The target is the bacterial small ribosomal subunit protein bS18.

Target sequence: MTTANTNETAAAAAAKNRRNKKKKRVCAFCADNIDRIDYKDVARLRKYITERGKILPRRITGNCARHQRQLTKAIKRARQIALLPYTVE

Starting antibody Fv, with VH and VL each numbered sequentially: VH: QVQLVQSGAEVKKPGSSVKVSCKASGGNFRGFAIHWVRQAPGQGLEWMGIIGILTDNTYYNQRFKGRVTITADESTSTAYMELSSLRSEDTAVYYCARTDIMNKEGLFIDVWGQGTLVTVSS VL: DIVMTQTPLSLSVTPGQPASISCRSSQSLVNDDGNPSLHWYLQKPGQSPQLLIYEASNRFSGVPDRFSGSGSGTDFTLKISRVEAEDVGVYYCMQGLQMPATFGQGTKLEIK

In silico complex, binder last:
Amino acid sequence: MTTANTNETAAAAAAKNRRNKKKKRVCAFCADNIDRIDYKDVARLRKYITERGKILPRRITGNCARHQRQLTKAIKRARQIALLPYTVE
Amino acid sequence: QVQLVQSGAEVKKPGSSVKVSCKASGGNFRGFAIHWVRQAPGQGLEWMGIIGILTDNTYYNQRFKGRVTITADESTSTAYMELSSLRSEDTAVYYCARTDIMNKEGLFIDVWGQGTLVTVSS
Amino acid sequence: DIVMTQTPLSLSVTPGQPASISCRSSQSLVNDDGNPSLHWYLQKPGQSPQLLIYEASNRFSGVPDRFSGSGSGTDFTLKISRVEAEDVGVYYCMQGLQMPATFGQGTKLEIK
Repeated sequence: MTTANTNETAAAAAAKNRRNKKKKRVCAFCADNIDRIDYKDVARLRKYITERGKILPRRITGNCARHQRQLTKAIKRARQIALLPYTVE
Repeated sequence: QVQLVQSGAEVKKPGSSVKVSCKASGGNFRGFAIHWVRQAPGQGLEWMGIIGILTDNTYYNQRFKGRVTITADESTSTAYMELSSLRSEDTAVYYCARTDIMNKEGLFIDVWGQGTLVTVSS
Repeated sequence: DIVMTQTPLSLSVTPGQPASISCRSSQSLVNDDGNPSLHWYLQKPGQSPQLLIYEASNRFSGVPDRFSGSGSGTDFTLKISRVEAEDVGVYYCMQGLQMPATFGQGTKLEIK
């Protein structure tokens, strides 16, 4: 996720960088102590797909690599039984 | 113990529509995915589409070119499949079948309805 | 669409003898969990299909242990160690990995 561009001084940019780094997203699943992502938890999974059904990439979600792989698996599994939609074009 | 009971046989004219019902008893209907599968006389099984009851999402086999509509009514634990613009080649037995999303063993069809014969004749 | 190809399409077996049915998919059926999304059904004469084997190798509840499934990737096999009269019917493999779900053409098993 890209922070806003600024025309500030180098010191102001560095301070902004520290705040942005402090506010960097922790993997939401790690923060909630979720070991395995449940494909039946449609409300949670829906947060990670667009309105057209595309799975959000890791750079957008901020998830760790492990949970992002699980999330992708869970969404694909939910699609197999029509719990979540496929991508709409 | 889950059972799927389908509506009775139908005879239809070409160009008309048919709506087959599939009533579930037992289990938690909201936890079902209901598939529709047909079988023309002497032929194999052909998957038509699916509805996930929890989310009301559907997916249809493109071979039917928008002639299939699958719906469900949670208050009666019943799924429906409607096939429009009927042709003689739509003569078949139509099955509903379920996958239980709560099944810890995996995702597969484990219960089938008894089938509904739809005959399309001029 | 994933194409499922069964061989043979017809099988005539002496009671008590083994039978083997092959199913090949046009692409791998192993999901991200490593479990194959391949299932076997039997349709006895005049009946609805019934589940025999799920995820390539697991016998469904109530299915006799003479039925076994194996395979991974694109090549799968259903075996009946000793065919009995009640085993007659048409056997189908099915993939549930991708929509639309697809079936093999069926293998008709007869007693000779």

All structures and binding outcomes here are computed rather than measured.

VL Ala101, in CDR-L3, has no steady contact with the target. Is the Ala101Tyr variant expected to bind worse?

Result: No, it is predicted to bind far better and becomes the current lead. The tyrosine hydrogen-bonds to the backbone and side chain of target Gln80, apparently spanning a gap that alanine cannot. The backbones of VL Gly96 and Met99 also gain hydrogen bonds to target Gln80 and Tyr86, respectively.

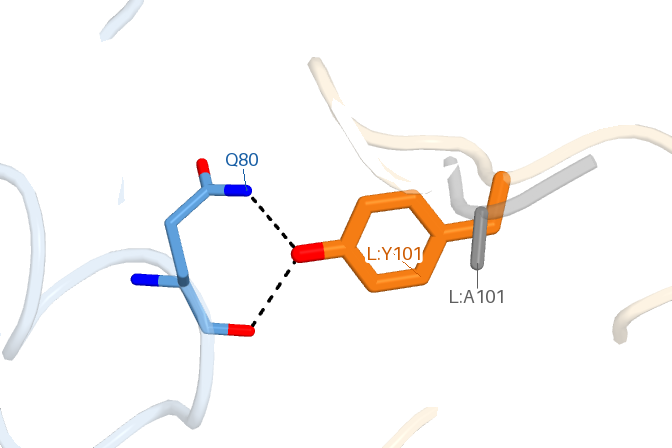
VL Ala101Tyr beside target Gln80, with the old side chain gray, the new one orange and the target's residues blue. Here and below, any dashes link polar atoms that lie close in one sampled model; the text follows the consensus of the predictions, so the two can differ.

In CDR-H2, VH Thr55 rests against target Val42 and Leu83 and hydrogen-bonds to the backbone of Ala82 and Leu83. Does Thr55Arg help or hurt?

Result: It hurts predicted binding badly. No reliable pose emerges, but a long, charged side chain probably suits this hydrophobic patch poorly.

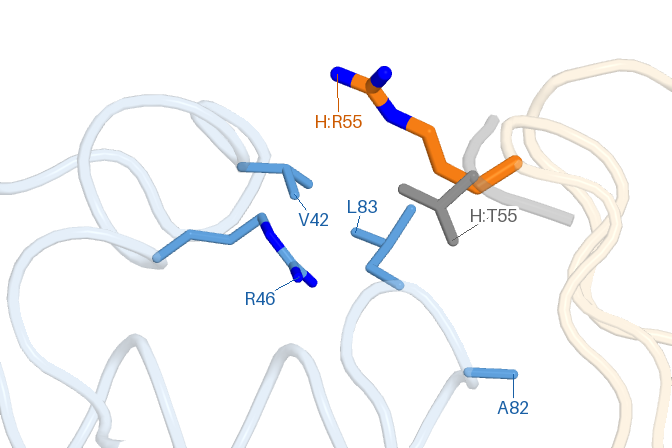
VH Thr55Arg with target Val42, Arg46, Ala82 and Leu83.

VH Ile101, in CDR-H3, touches target Lys40, Ile81 and Leu83, while its backbone hydrogen-bonds to target Tyr39. Would one anticipate a drop in predicted binding from Ile101Leu?

Result: Yes, predicted binding is much weaker. The complex is too uncertain to read contacts from. Since leucine is the same size, the position of the branch may be what matters.

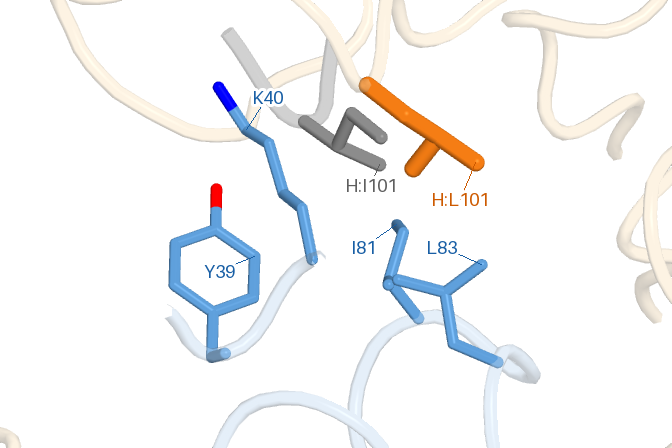
VH Ile101Leu with target Tyr39, Lys40, Ile81 and Leu83.

VL Met99, in CDR-L3, lies against target Gln80 and Tyr86. What's the verdict on Met99Ile?

Result: Unfavourable, with far weaker predicted binding. There is no dependable structure, though isoleucine's branch next to the backbone may crowd this loop.

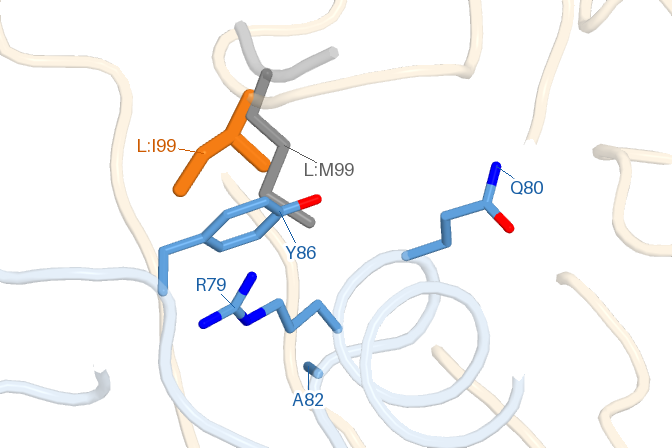
VL Met99Ile with target Arg79, Gln80, Ala82 and Tyr86.

VH Leu107, in CDR-H3, leans on target Arg77 and Ile81. Does Leu107Pro undermine what the current lead does well?

Result: Yes, modelled binding falls sharply. The pose is unresolved, but proline plausibly sacrifices leucine's packing while constraining the loop backbone.

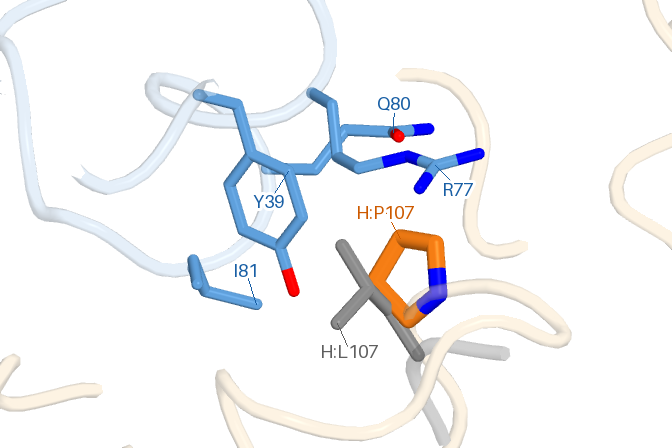
VH Leu107Pro with target Tyr39, Arg77, Gln80 and Ile81.

VL Met99 still touches target Gln80 and Tyr86, with a backbone hydrogen bond to the latter. Does Met99Leu push predicted affinity up or down?

Result: Up, in the prediction, and this becomes the current lead. Leucine keeps both interactions with target Tyr86 but gives up the Gln80 contact. VL Gly96 loses its bond to target Gln80, and a VH Asn57 hydrogen bond moves along the target backbone from Leu83 to Leu84. Branching one carbon farther out may let leucine fit where isoleucine does not.

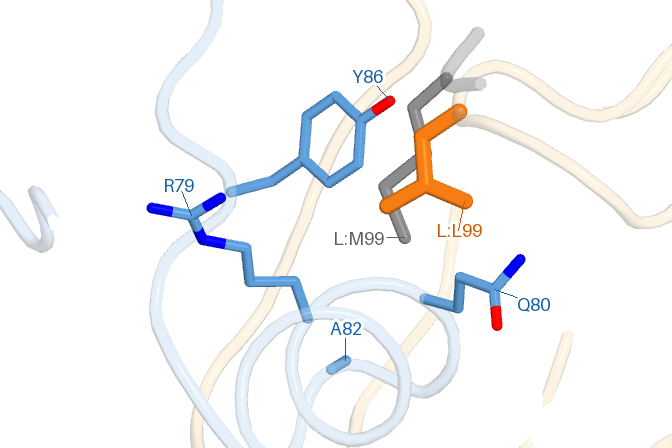
VL Met99Leu with target Arg79, Gln80, Ala82 and Tyr86.

VH Thr55 sits on target Val42 and Leu83, and VL Leu99 on target Tyr86. In CDR-L1, VL Asp32 touches target Lys73 and forms a salt bridge with Lys76. Is a variant combining VH Thr55Trp, VL Asp32Trp and VL Leu99Phe expected to bind worse?

Result: Yes, it is predicted to be far worse. No trustworthy pose is found. Added aromatic bulk and a lost negative charge could both contribute, and the changes cannot be judged separately.

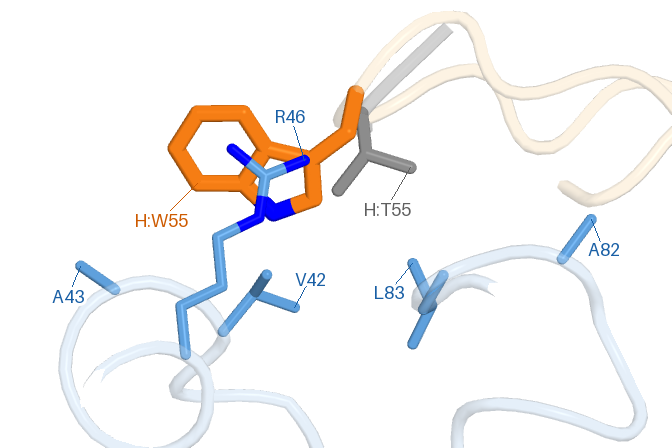
VH Thr55Trp with target Val42, Ala43, Arg46, Ala82 and Leu83.

VH Gly52 (CDR-H2) grazes target Ile81 and Ala82, VH Met102 (CDR-H3) touches target Lys40, and VL Ser37 (CDR-L1) has no lasting contact. Together, do VH Gly52Ala, VH Met102Asn and VL Ser37Gln help or hurt?

Result: They help predicted binding, and all three join the current lead. The alanine nestles against target Ala82 and Leu83, the asparagine adds a hydrogen bond to the Lys40 contact, and the glutamine hydrogen-bonds to Gln80. Nearby hydrogen bonds rearrange: VL Gly96 regains one, while VH Thr55, VH Asn57 and VL Leu97 each lose one. Tighter packing and new polar partners probably help, but no single change can take the credit.

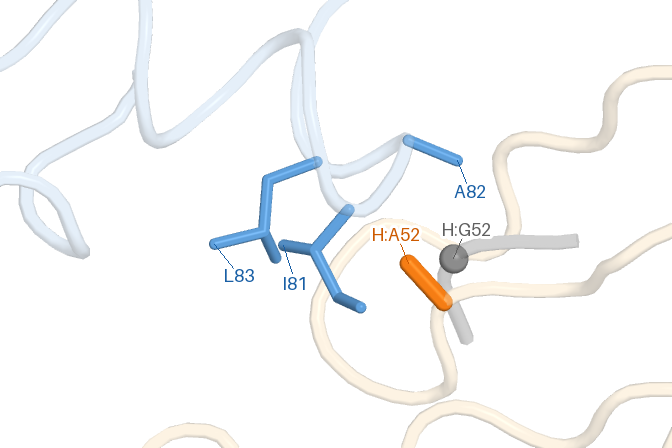
VH Gly52Ala with target Ile81, Ala82 and Leu83.

VH Ala52 now meets target Ala82 and Leu83. Would the Ala52Tyr variant be expected to bind less well than the current lead?

Result: Yes, it is predicted to bind far less well. The antibody cannot be placed reliably, perhaps because a space that fits a methyl group cannot take a ring.

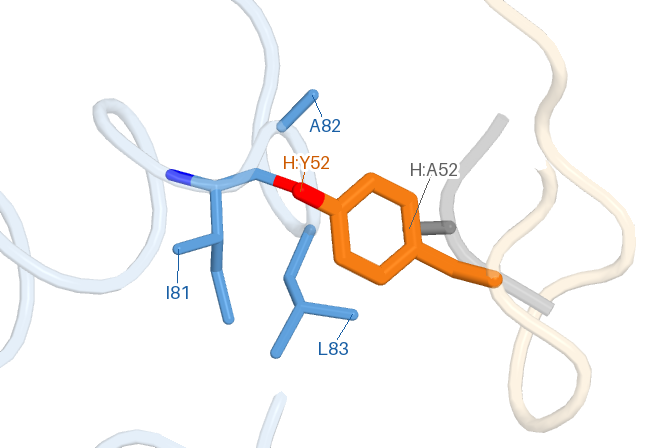
VH Ala52Tyr with target Ile81, Ala82 and Leu83.

VL Asp33, in CDR-L1, forms salt bridges with target Lys73 and Arg77. VL Leu97 skims target Gln80, whose backbone hydrogen-bonds to VL Tyr101. What's the verdict on VL Asp33Arg, Leu97Phe and Tyr101Phe together?

Result: Unfavourable, with a large drop in computed binding. VL Arg33 puts positive charge beside target Arg77, and VL Asp32 loses its salt bridge too. VL Phe101 touches target Ile81 but lacks the hydroxyl for bonding to Gln80, while VL Phe97 remains peripheral. Repulsion and lost polar contacts likely share the blame.

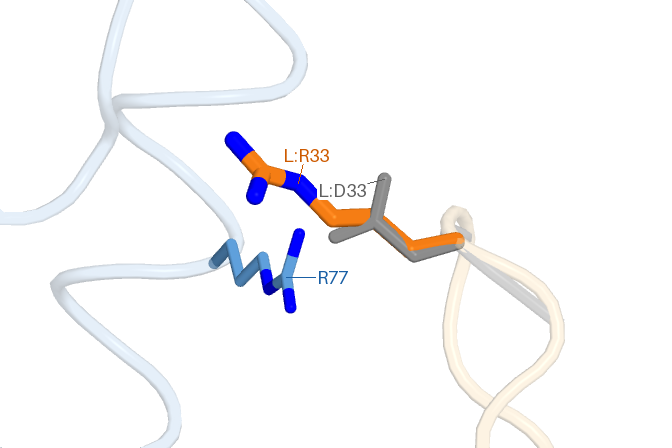
VL Asp33Arg near target Arg77, with the old binder laid onto the new pose.

VH Ala52 and Thr55 between them cover target Val42, Ala82 and Leu83, while VH Leu107 contacts target Arg77 and Ile81. Does combining VH Ala52Ile, Thr55Trp and Leu107Trp undermine the current lead?

Result: Yes, severely, according to the prediction. Three larger side chains suggest overcrowding, although there is no credible pose to confirm it.

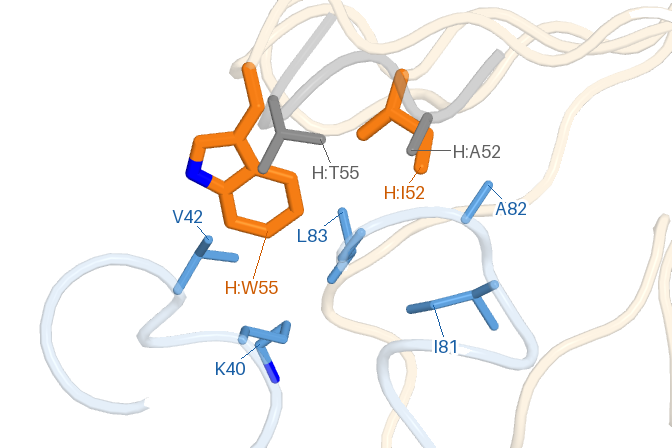
VH Thr55Trp and Ala52Ile with target Lys40, Val42, Ile81, Ala82 and Leu83.

Does VH Leu107Trp alone, replacing the leucine against target Arg77 and Ile81, push predicted affinity up or down?

Result: Down, by a large predicted margin. Tryptophan keeps both contacts and adds target Tyr39, while VH Asn102 and VL Asp32 lose packing against target Lys40 and Lys76, respectively. The ring may disturb the surrounding fit, but the contacts do not fully explain so large a loss.

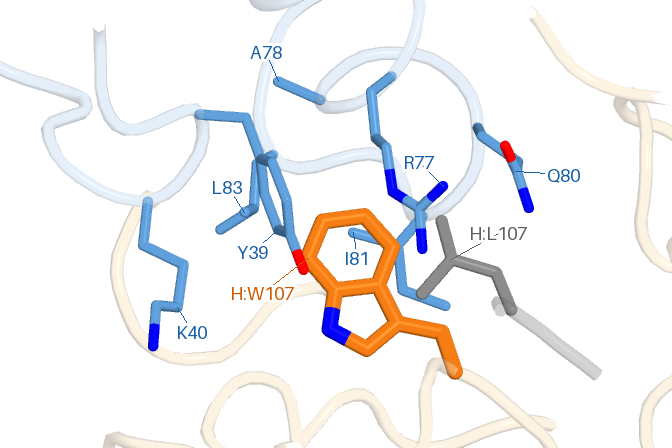
VH Leu107Trp with target residues including Tyr39, Lys40, Arg77 and Ile81.

VL Leu97, in CDR-L3, only brushes target Gln80. Is the Leu97Arg variant expected to bind worse?

Result: No, it is predicted to bind about equally, and the current lead stays. Arginine makes equally slight contact, so this side chain probably contributes little.

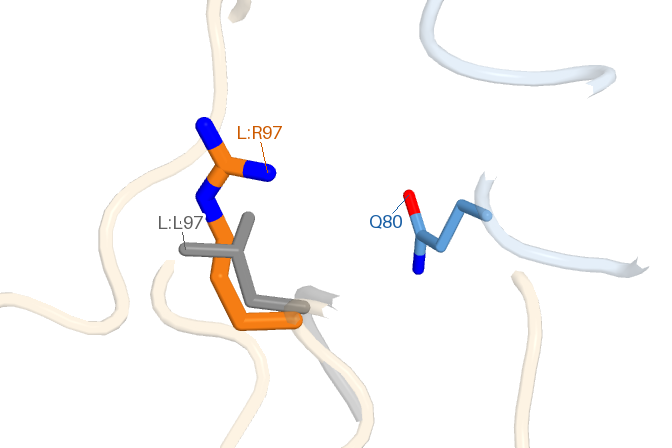
VL Leu97Arg with target Gln80.

VH Ile101 engages target Tyr39, Lys40, Ile81 and Leu83, while VL Gly96 and Tyr101 hydrogen-bond to target Gln80. Do VH Ile101Thr, VL Gly96Pro and VL Tyr101Asn together help or hurt?

Result: They greatly hurt modelled binding. Threonine retains only target Ile81, and neither new VL residue holds a steady contact. VH Ala33 and Thr99 also lose touch with target Ile81. The variant seems to erode hydrophobic packing and hydrogen bonding at once.

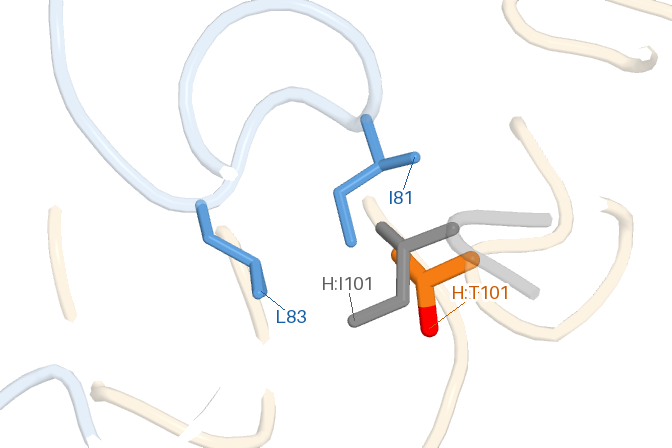
VH Ile101Thr near target Ile81 and Leu83, with the old binder laid onto the new pose.

VH Leu107 rests on target Arg77 and Ile81, while target Gln80 bonds to the VL Gly96 backbone and grazes VL Leu97. Would one anticipate a drop in predicted binding from VH Leu107Ala with VL Gly96Pro and Leu97Tyr?

Result: Yes, computed binding is much weaker. The pose shifts, leaving all three new residues with only glancing contacts. Alanine is probably too short to replace leucine, and proline may distort CDR-L3, but their effects are not isolated.

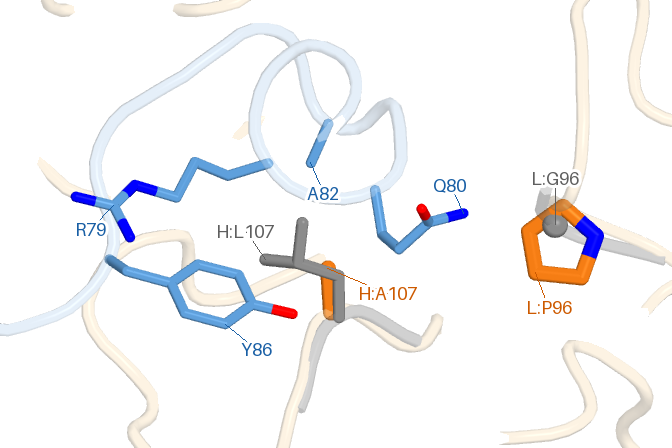
VH Leu107Ala and VL Gly96Pro near target Arg79, Gln80, Ala82 and Tyr86, with the old binder laid onto the new pose.

VH Thr55 touches target Val42 and Leu83 and hydrogen-bonds to the latter's backbone. What's the verdict on Thr55Val?

Result: Neutral. Predicted binding is about unchanged, so threonine stays. Valine preserves the packing without the hydrogen bond, suggesting that size and shape matter more here than the hydroxyl.

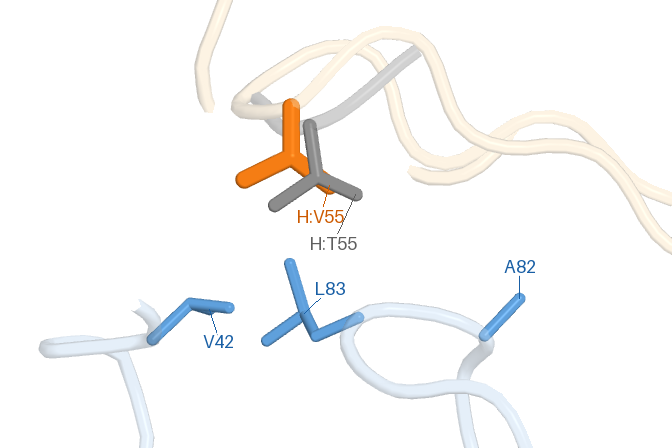
VH Thr55Val with target Val42, Ala82 and Leu83.

The best design overall carries VH Gly52Ala and Met102Asn with VL Ser37Gln, Met99Leu and Ala101Tyr. It is predicted to bind far better than the start, with a confidently modelled interface.

Final sequence: VH: QVQLVQSGAEVKKPGSSVKVSCKASGGNFRGFAIHWVRQAPGQGLEWMGIIAILTDNTYYNQRFKGRVTITADESTSTAYMELSSLRSEDTAVYYCARTDINNKEGLFIDVWGQGTLVTVSS VL: DIVMTQTPLSLSVTPGQPASISCRSSQSLVNDDGNPQLHWYLQKPGQSPQLLIYEASNRFSGVPDRFSGSGSGTDFTLKISRVEAEDVGVYYCMQGLQLPYTFGQGTKLEIK

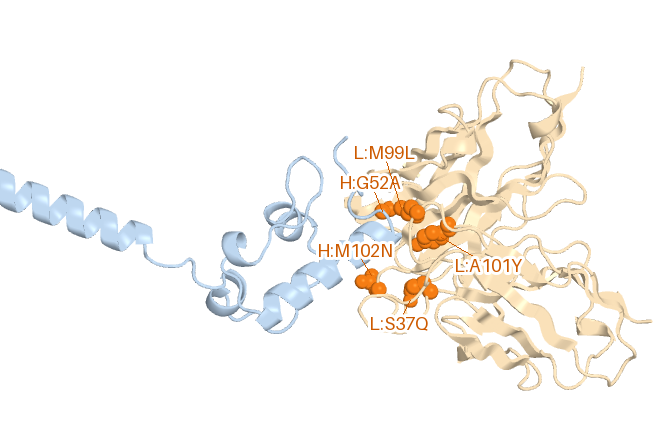
The final complex, with the target pale blue, the binder pale orange and side chains that differ from the start as orange spheres.

The predictions favour a close hydrophobic fit around target Ile81, Ala82 and Leu83. In VH, that means isoleucine at 101, leucine at 107, a small residue such as alanine at 52, and threonine or valine at 55. Leucine is preferred at VL 99, against target Tyr86.

They also favour polar partners around that patch. Tyrosine at VL 101, bonding to target Gln80, gives the clearest single gain. VL Gln37 and VH Asn102, bonding to target Gln80 and Lys40, are supported only as part of a group. VL Asp32 and Asp33 complement target Lys73, Lys76 and Arg77.

What to avoid, on these predictions, is bulk at VH 52, 55 and 107, proline at VH 107, and swaps between leucine and isoleucine at VH 101 or VL 99. Combined changes also caution against proline at VL 96 and positive charge at VL 33.